The target is a DUF2470 domain-containing protein from Actinomycetota.

Target sequence: MSPSNPFSPEVVAAVTAHMNGDHPEDTLLICRALGGQPEATAARMTGLDGDGGDYAVTVDGTEHAVRVPWARPLTERAQIRAEVVRMYQESCDRLGVTPRGRH

Starting minibinder sequence: MTLVGRAYVRRRRRGLSQEEAAEQALREASREELERLFAASKSSEAAELRQRYIANGGKLTDPKLLSDLAEFLADEVAWYEAKHQ

Co-folded model of the target and the binder:
């Protein structure tokens, strides 16, 4: 664990498990729109810290690491949830996709 | 939201702490309600917690299991609220 990461390994594991288990499609859209990976076919969240999320992204059958920064530094778990939701919504807007579960 | 999640929210509205609300909701949940809570998530965390629950004889008598499941419940509700406000 990086000394500069405000989030414990347990928090990181819980967030990544949630996103990869329940929201793999959201994660793909985020990496496409905000991670600069418009041709990605799969993505999973591998980690995070106060400044952004880390992802493993598949493009043309090859997996590579992608970093997507948060809009602002985060220090609390609730901020991670809010920011991931914001990033998902922004990604849907950029890609012309209707967000699930909103209205 | 699961019935356990709704029970948690009701207790939070009454002013109970996150930990107290989650643990009370879990202790009062039926086996069926707990299984639905586990099934509502495809995460590796939910699967691991369910295996610990089974290993504990289908009970929440282990304080560490209860505490870990309470944190999971609170977090799942928080994600739901963030997405559905």
């Amino acid at each position: 664990m990086s000394p500069s990461n405000p989030f414990s390994p347990e928090v990181v594991a819980a967030v990544t498990a949630h996103m990869n288990g329940d929201h793999p499609e959201d994660t793909l859209l985020i990496c496409r729109a905000l991670g600069g990976q418009p041709e990605a076919t799969a993505a999973r969240m591998t980690g995070l810290d106060g400044d952004g999320g880390d992802y493993a992204v598949t493009v043309d059958g090859t997996e590579h690491a992608v970093r997507v920064p948060w809009a602002r530094p985060l220090t609390e778990r609730a901020q991670i949830r809010a920011e991931v939701v914001r990033m998902y919504q922004e990604s849907c807007d950029r890609l012309g996709v209707t967000p699930r579960g909103r209205h | 939201m699961t019935l356990v999640g709704r029970a948690y929210v009701r207790r939070r509205r009454r002013g109970l702490s996150q930990e107290e609300a989650a643990e009370q909701a879990l202790r009062e949940a039926s086996r069926e309600e707990l299984e639905r809570l586990f099934a509502a998530s495809k995460s590796s965390e939910a699967a691991e917690l369910r295996q610990r629950y089974i290993a504990n004889g289908g009970k929440l008598t282990d304080p560490k299991l209860l505490s870990d499941l309470a944190e999971f419940l609170a977090d799942e509700v928080a994600w739901y609220e963030a997405k559905h406000q």

All structures and binding outcomes here are computed predictions, and none comes from an experiment.

## Variant 1: K42→P, W79→M

With K42→P and W79→M, the design is a far poorer predicted binder than the start. Originally, the backbone of loop residue K42 hydrogen-bonds to target D22, and W79, in helix 5, rests against target H18, M19, R81 and V84. The variant cannot be placed reliably. Proline may distort the loop and methionine may fill less space, but the effects cannot be separated.

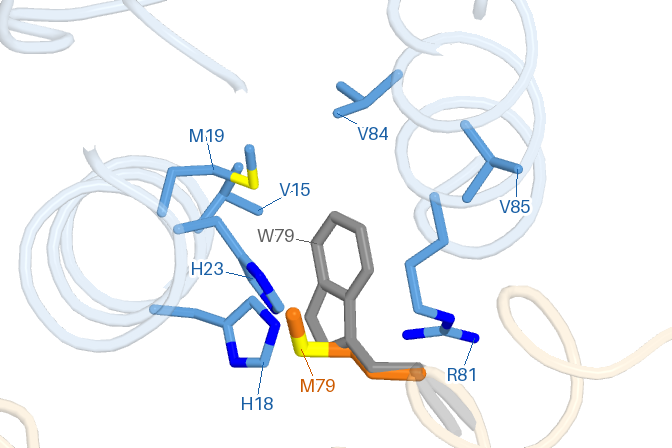
W79→M on the earlier pose, with the old side chain gray, the new one orange and target residues, including H18, M19, R81 and V84, blue. Throughout, dashed lines are the polar contacts of just the one model drawn; the text counts only contacts that most of the models share.

## Variant 2: A82→E, K83→W

A82→E and K83→W, both in helix 5, score far above the start, making this the current lead. Binder E82 lies against target R81, A82 and V85, where alanine hardly reached. W83 gives up lysine's salt bridge to target D26, keeps a hydrogen bond to H23 and spreads over M19, V85 and Y88. Broader packing may explain the gain, though neither replacement is isolated.

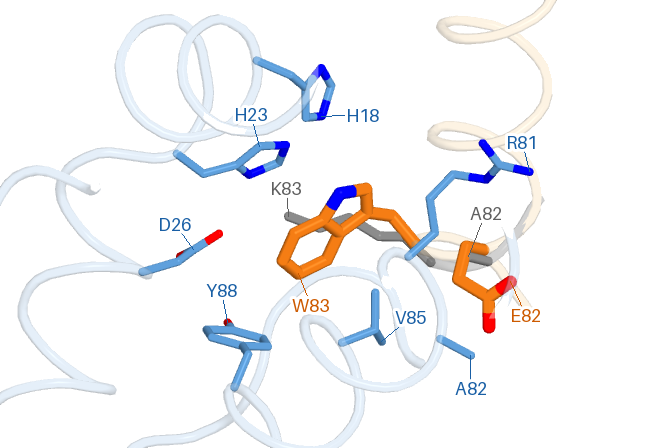
K83→W and A82→E beside target H23, D26, R81, V85 and Y88.

## Variant 3: E45→L, F72→H, E82→A

The predicted effect of E45→L, F72→H and E82→A is positive, and all three carry forward. In helix 4, L45 settles against target A14, which glutamate only grazed. In helix 5, position 72 has no lasting target contact before or after, and the restored alanine keeps only target R81. Matching leucine to a nonpolar spot plausibly helps, but binder W79 and W83 also gain contacts.

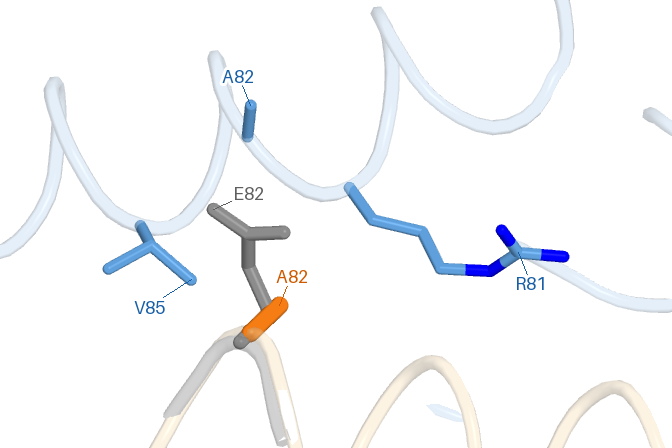
Binder E82→A beside target R81, A82 and V85.

## Variant 4: L45→A, W83→F, H84→R

Combining L45→A, W83→F and H84→R ranks lower than the current lead. A45 no longer reaches target A14. F83, lacking the indole NH, loses the hydrogen bonds to target H18 and H23 and covers less surface. R84, near the binder's end, picks up target H103, apparently too little to compensate.

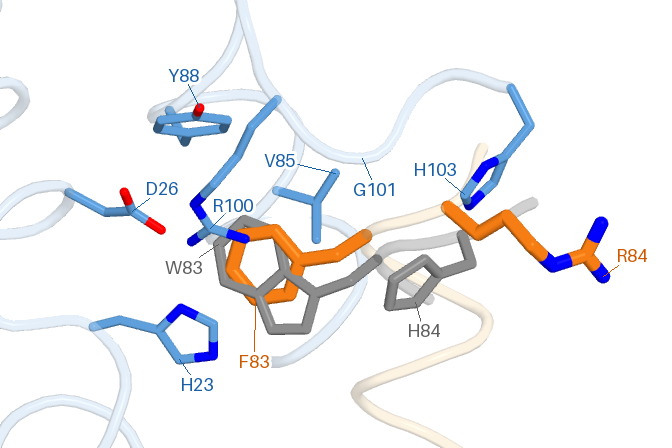
W83→F and H84→R with target H23, V85, Y88 and H103.

## Variant 5: E71→R, D75→E

The helix 5 pair E71→R and D75→E is computed to be unfavorable. R71 forfeits a salt bridge to target R77 and brings positive charge toward a basic patch, a likely cost. The longer E75 still pairs with target R77 and R81, while binder W83 loses its hydrogen bond to target H18.

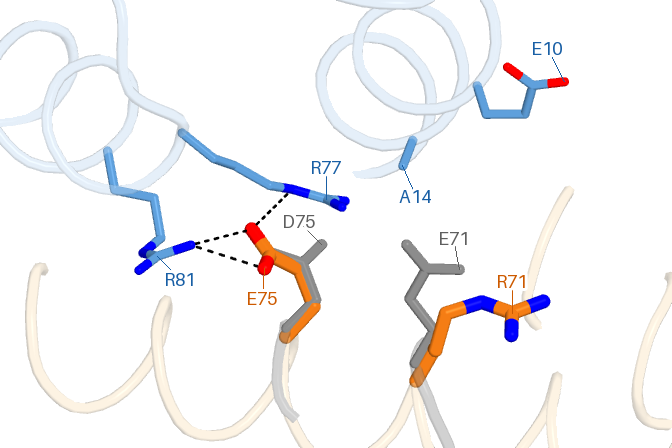
D75→E and E71→R near target R77 and R81.

## Variant 6: S43→T, W83→I

S43→T with W83→I scores far below the current lead. The binder sits differently: loop position 43 moves from target A17 to V85, and position 83 leaves the target's H23 and Y88 region for R77. Isoleucine may be unable to hold tryptophan's site, though the loop replacement could also drive the shift.

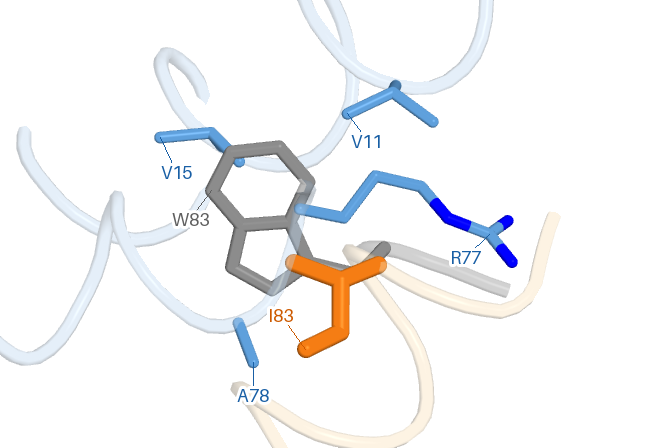
W83→I near target R77 and A78, with the old binder overlaid on the new pose.

## Variant 7: W83→K

W83→K alone gives a better predicted binder and becomes the current lead. Lysine restores the salt bridge to target D26 and lies along Y88 and R100. Elsewhere, binder Q18 gains a hydrogen bond to target R81, and the binder's S43 backbone one to target D22, while some packing is lost. In this background, charge pairing and the accompanying adjustments seem worth more than aromatic bulk.

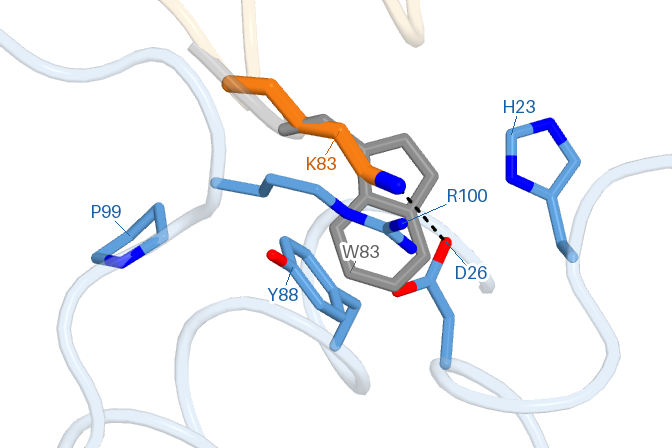
W83→K near target D26, Y88 and R100, with the old binder overlaid on the new pose.

## Variant 8: L45→F, D75→L, A82→S

Together, L45→F, D75→L and A82→S rank far lower. In the current lead, L45 touches target A14, D75 forms salt bridges with target R77 and R81, and binder A82 only skims the surface. Losing the aspartate's charge is a plausible cause, but no dependable complex emerges to show it.

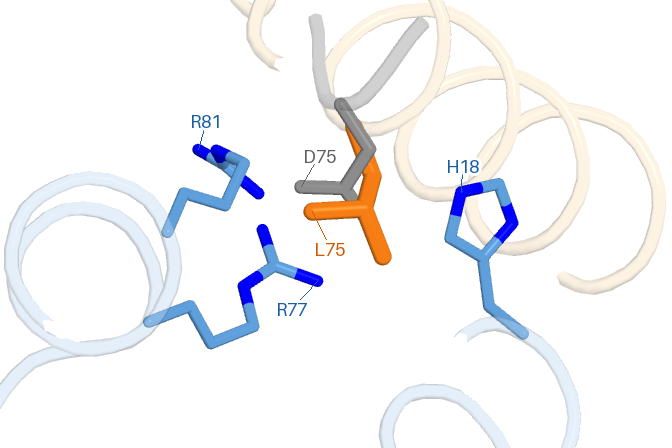
D75→L with target H18, R77 and R81.

## Variant 9: K42→R, L45→F, A74→G

K42→R, L45→F and A74→G have a strongly negative predicted effect. R42 keeps the backbone bond to target D22 but sits near the like-charged R102, and F45 still meets target A14. G74 nearly loses target R81 and may loosen helix 5, since glycine favors helices poorly. Binder S43, E71 and A78 also shed contacts.

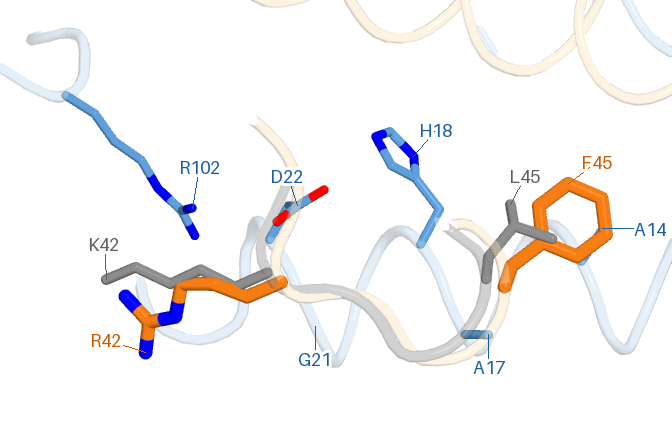
K42→R and L45→F near target A14, D22 and R102.

## Variant 10: Q18→K, S43→K, D75→H

A far poorer predicted binder results from Q18→K, S43→K and D75→H. Previously, binder Q18 in helix 2 bonded to target R81, S43 to target D22, and D75 to target R77 and R81. The new placement is uncertain, but adding positive charge and removing an acid opposite arginines is probably a mismatch.

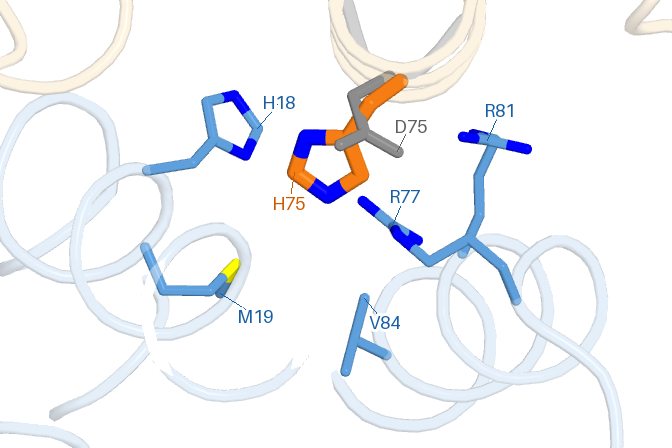
D75→H on the earlier pose, beside target H18, R77 and R81.

## Variant 11: E71→D, D75→L

E71→D plus D75→L scores far below the current lead. L75 still touches target H18 and R81 but cannot form salt bridges. D71 pairs with target R77 and R81, which suggests that an acid one turn away cannot substitute for D75. Binder S43 also loses its bond to target D22, and binder A78 its contact with target R81.

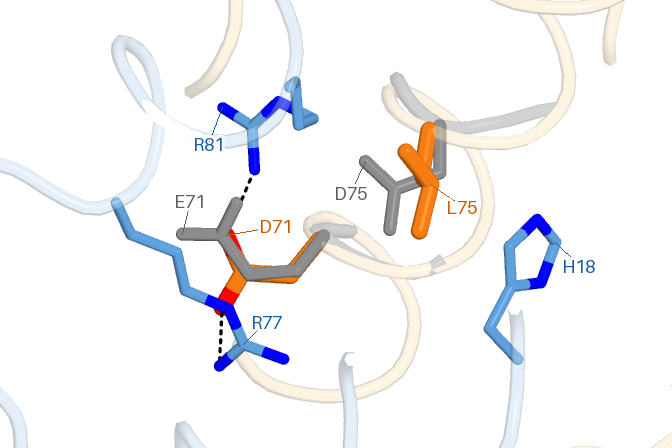
D75→L and E71→D beside target H18, R77 and R81.

## Variant 12: L45→S, K83→G

L45→S and K83→G are computed to be highly unfavorable together. The small, polar S45 only brushes target A14. G83 makes a backbone hydrogen bond with target R102, but has no side chain to pair with D26 or lie along Y88 and R100. Both losses probably contribute.

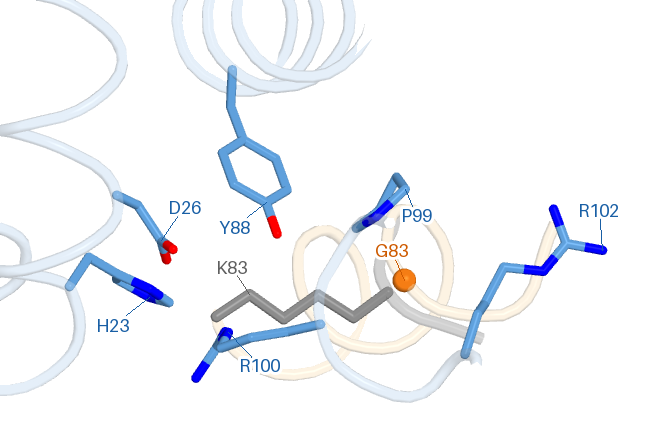
K83→G with target D26, Y88, R100 and R102.

## Variant 13: S41→D, D75→E, A82→N

The variant carrying S41→D, D75→E and A82→N ranks far lower. Loop residue S41 had hydrogen-bonded to target D22, which aspartate would be expected to repel. E75 preserved its salt bridges in variant 5, and binder A82 made little contact, so suspicion falls on D41. Without a trustworthy pose, this remains an inference.

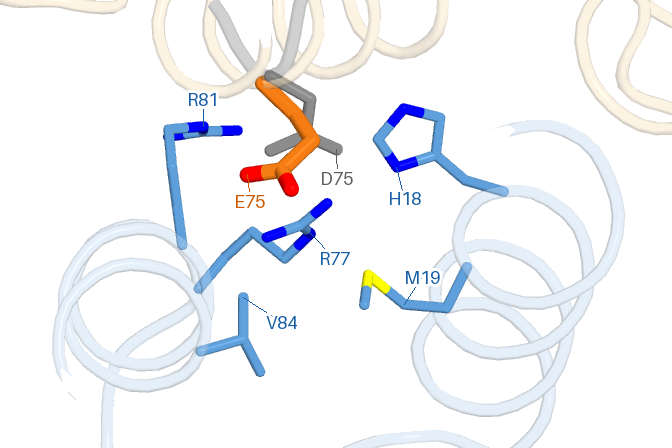
D75→E on the earlier pose, near target H18, R77 and R81.

## Variant 14: A74→E, K83→E, H84→N

The predicted effect of A74→E, K83→E and H84→N is large and negative. E74 loses hold of target R81, and N84 of target G101. E83 bonds to target H23 and pairs with R100, but faces the like charge of D26, lysine's former partner. That repulsion may add to the lost packing and the lost hydrogen bonds from binder Q18 and S43.

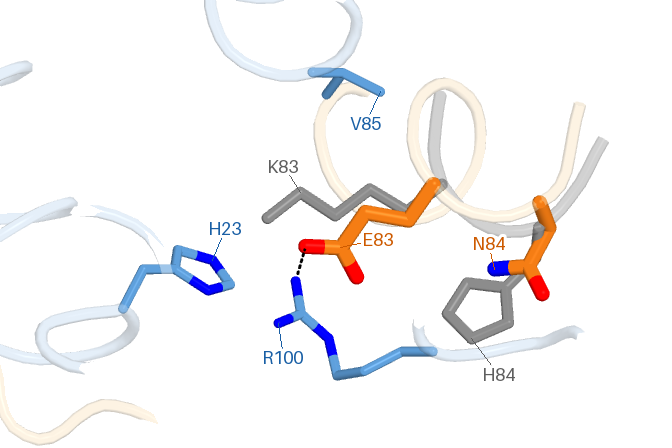
K83→E and H84→N near target H23, V85 and R100, with the old binder overlaid on the new pose.

## Variant 15: K42→Q

K42→Q scores about level with the current lead and is not kept. Both residues hydrogen-bond to target D22 through the backbone, which probably explains why this loop position can do without its charge.

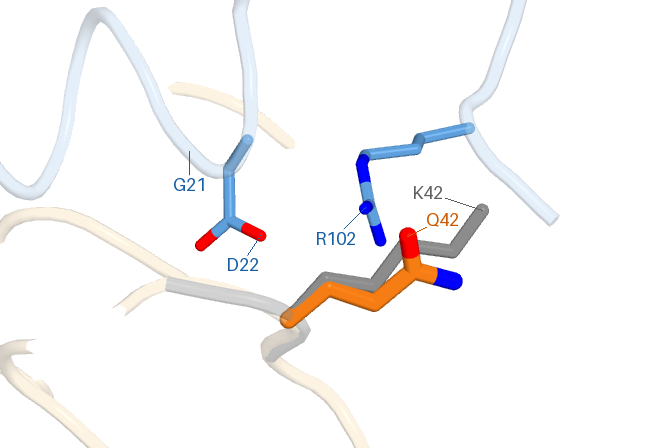
K42→Q beside target G21, D22 and R102.

## Variant 16: K42→I, D75→V, A78→E

With K42→I, D75→V and A78→E, the design is a far poorer predicted binder. Its placement is unresolved, so the new contacts are unknown. Valine cannot reproduce the salt bridges to target R77 and R81, branched I42 may strain the loop at target D22, and E78 may crowd helix 5 where alanine met target R81.

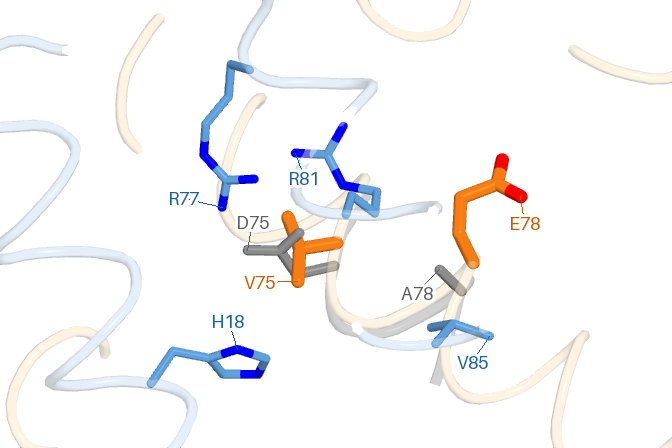
D75→V and A78→E on the earlier pose, near target H18, R77, R81 and V85.

## Variant 17: S43→N, L45→A, A78→E

S43→N, L45→A and A78→E rank far below the current lead. N43 still hydrogen-bonds to target D22 and also presses against A17, H18 and G21. A45 loses target A14, and E78 touches target R81 without forming a salt bridge. Losing leucine may matter, but the contacts do not clearly explain so large a drop.

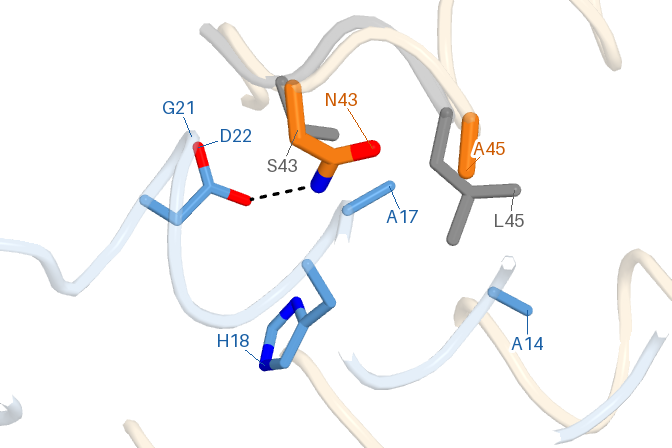
S43→N and L45→A near target A14, A17, G21 and D22.

## The best design and what the target favors

Variant 7 is the best overall, ranking far above the start with a confidently predicted interface.

Final sequence: MTLVGRAYVRRRRRGLSQEEAAEQALREASREELERLFAASKSSLAAELRQRYIANGGKLTDPKLLSDLAEHLADEVAWYEAKHQ

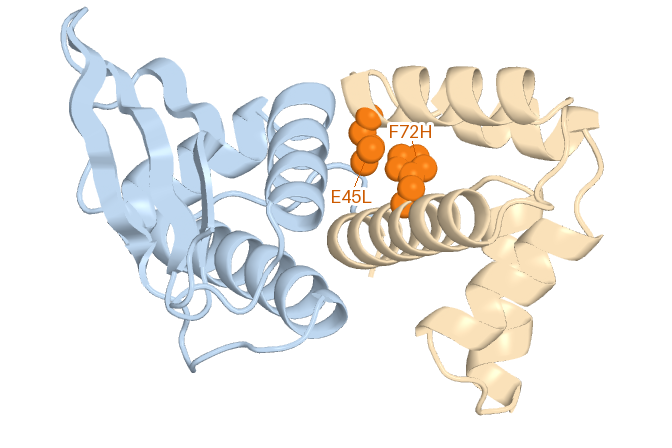
The final complex, with the target pale blue, the binder pale orange and side chains that differ from the start as orange spheres.

Only E45→L and F72→H remain, since positions 82 and 83 return to their starting residues. L45 has the clearer structural role, but the two are never tested apart.

The predictions favor an acidic face on helix 5, with D75 and E71 meeting target R77 and R81, and small alanines at 74 and 78 fitting against that same R81. They favor keeping the large aromatic W79 over target M19, H23, V84, V85 and Y88, and lysine at 83 to pair with target D26, although tryptophan also serves there. Outside this helix, they favor leucine at 45 against target A14, Q18 bonding to target R81, and a 41–43 loop that hydrogen-bonds to target D22, with glutamine tolerated at 42.

Judging mostly from combined replacements, the predictions disfavor removing the charge at 75, placing positive residues opposite the target's arginines or acids beside its D22 and D26, and shrinking the side chains at binder positions 45, 74 or 79, or trading lysine at 83 for glycine.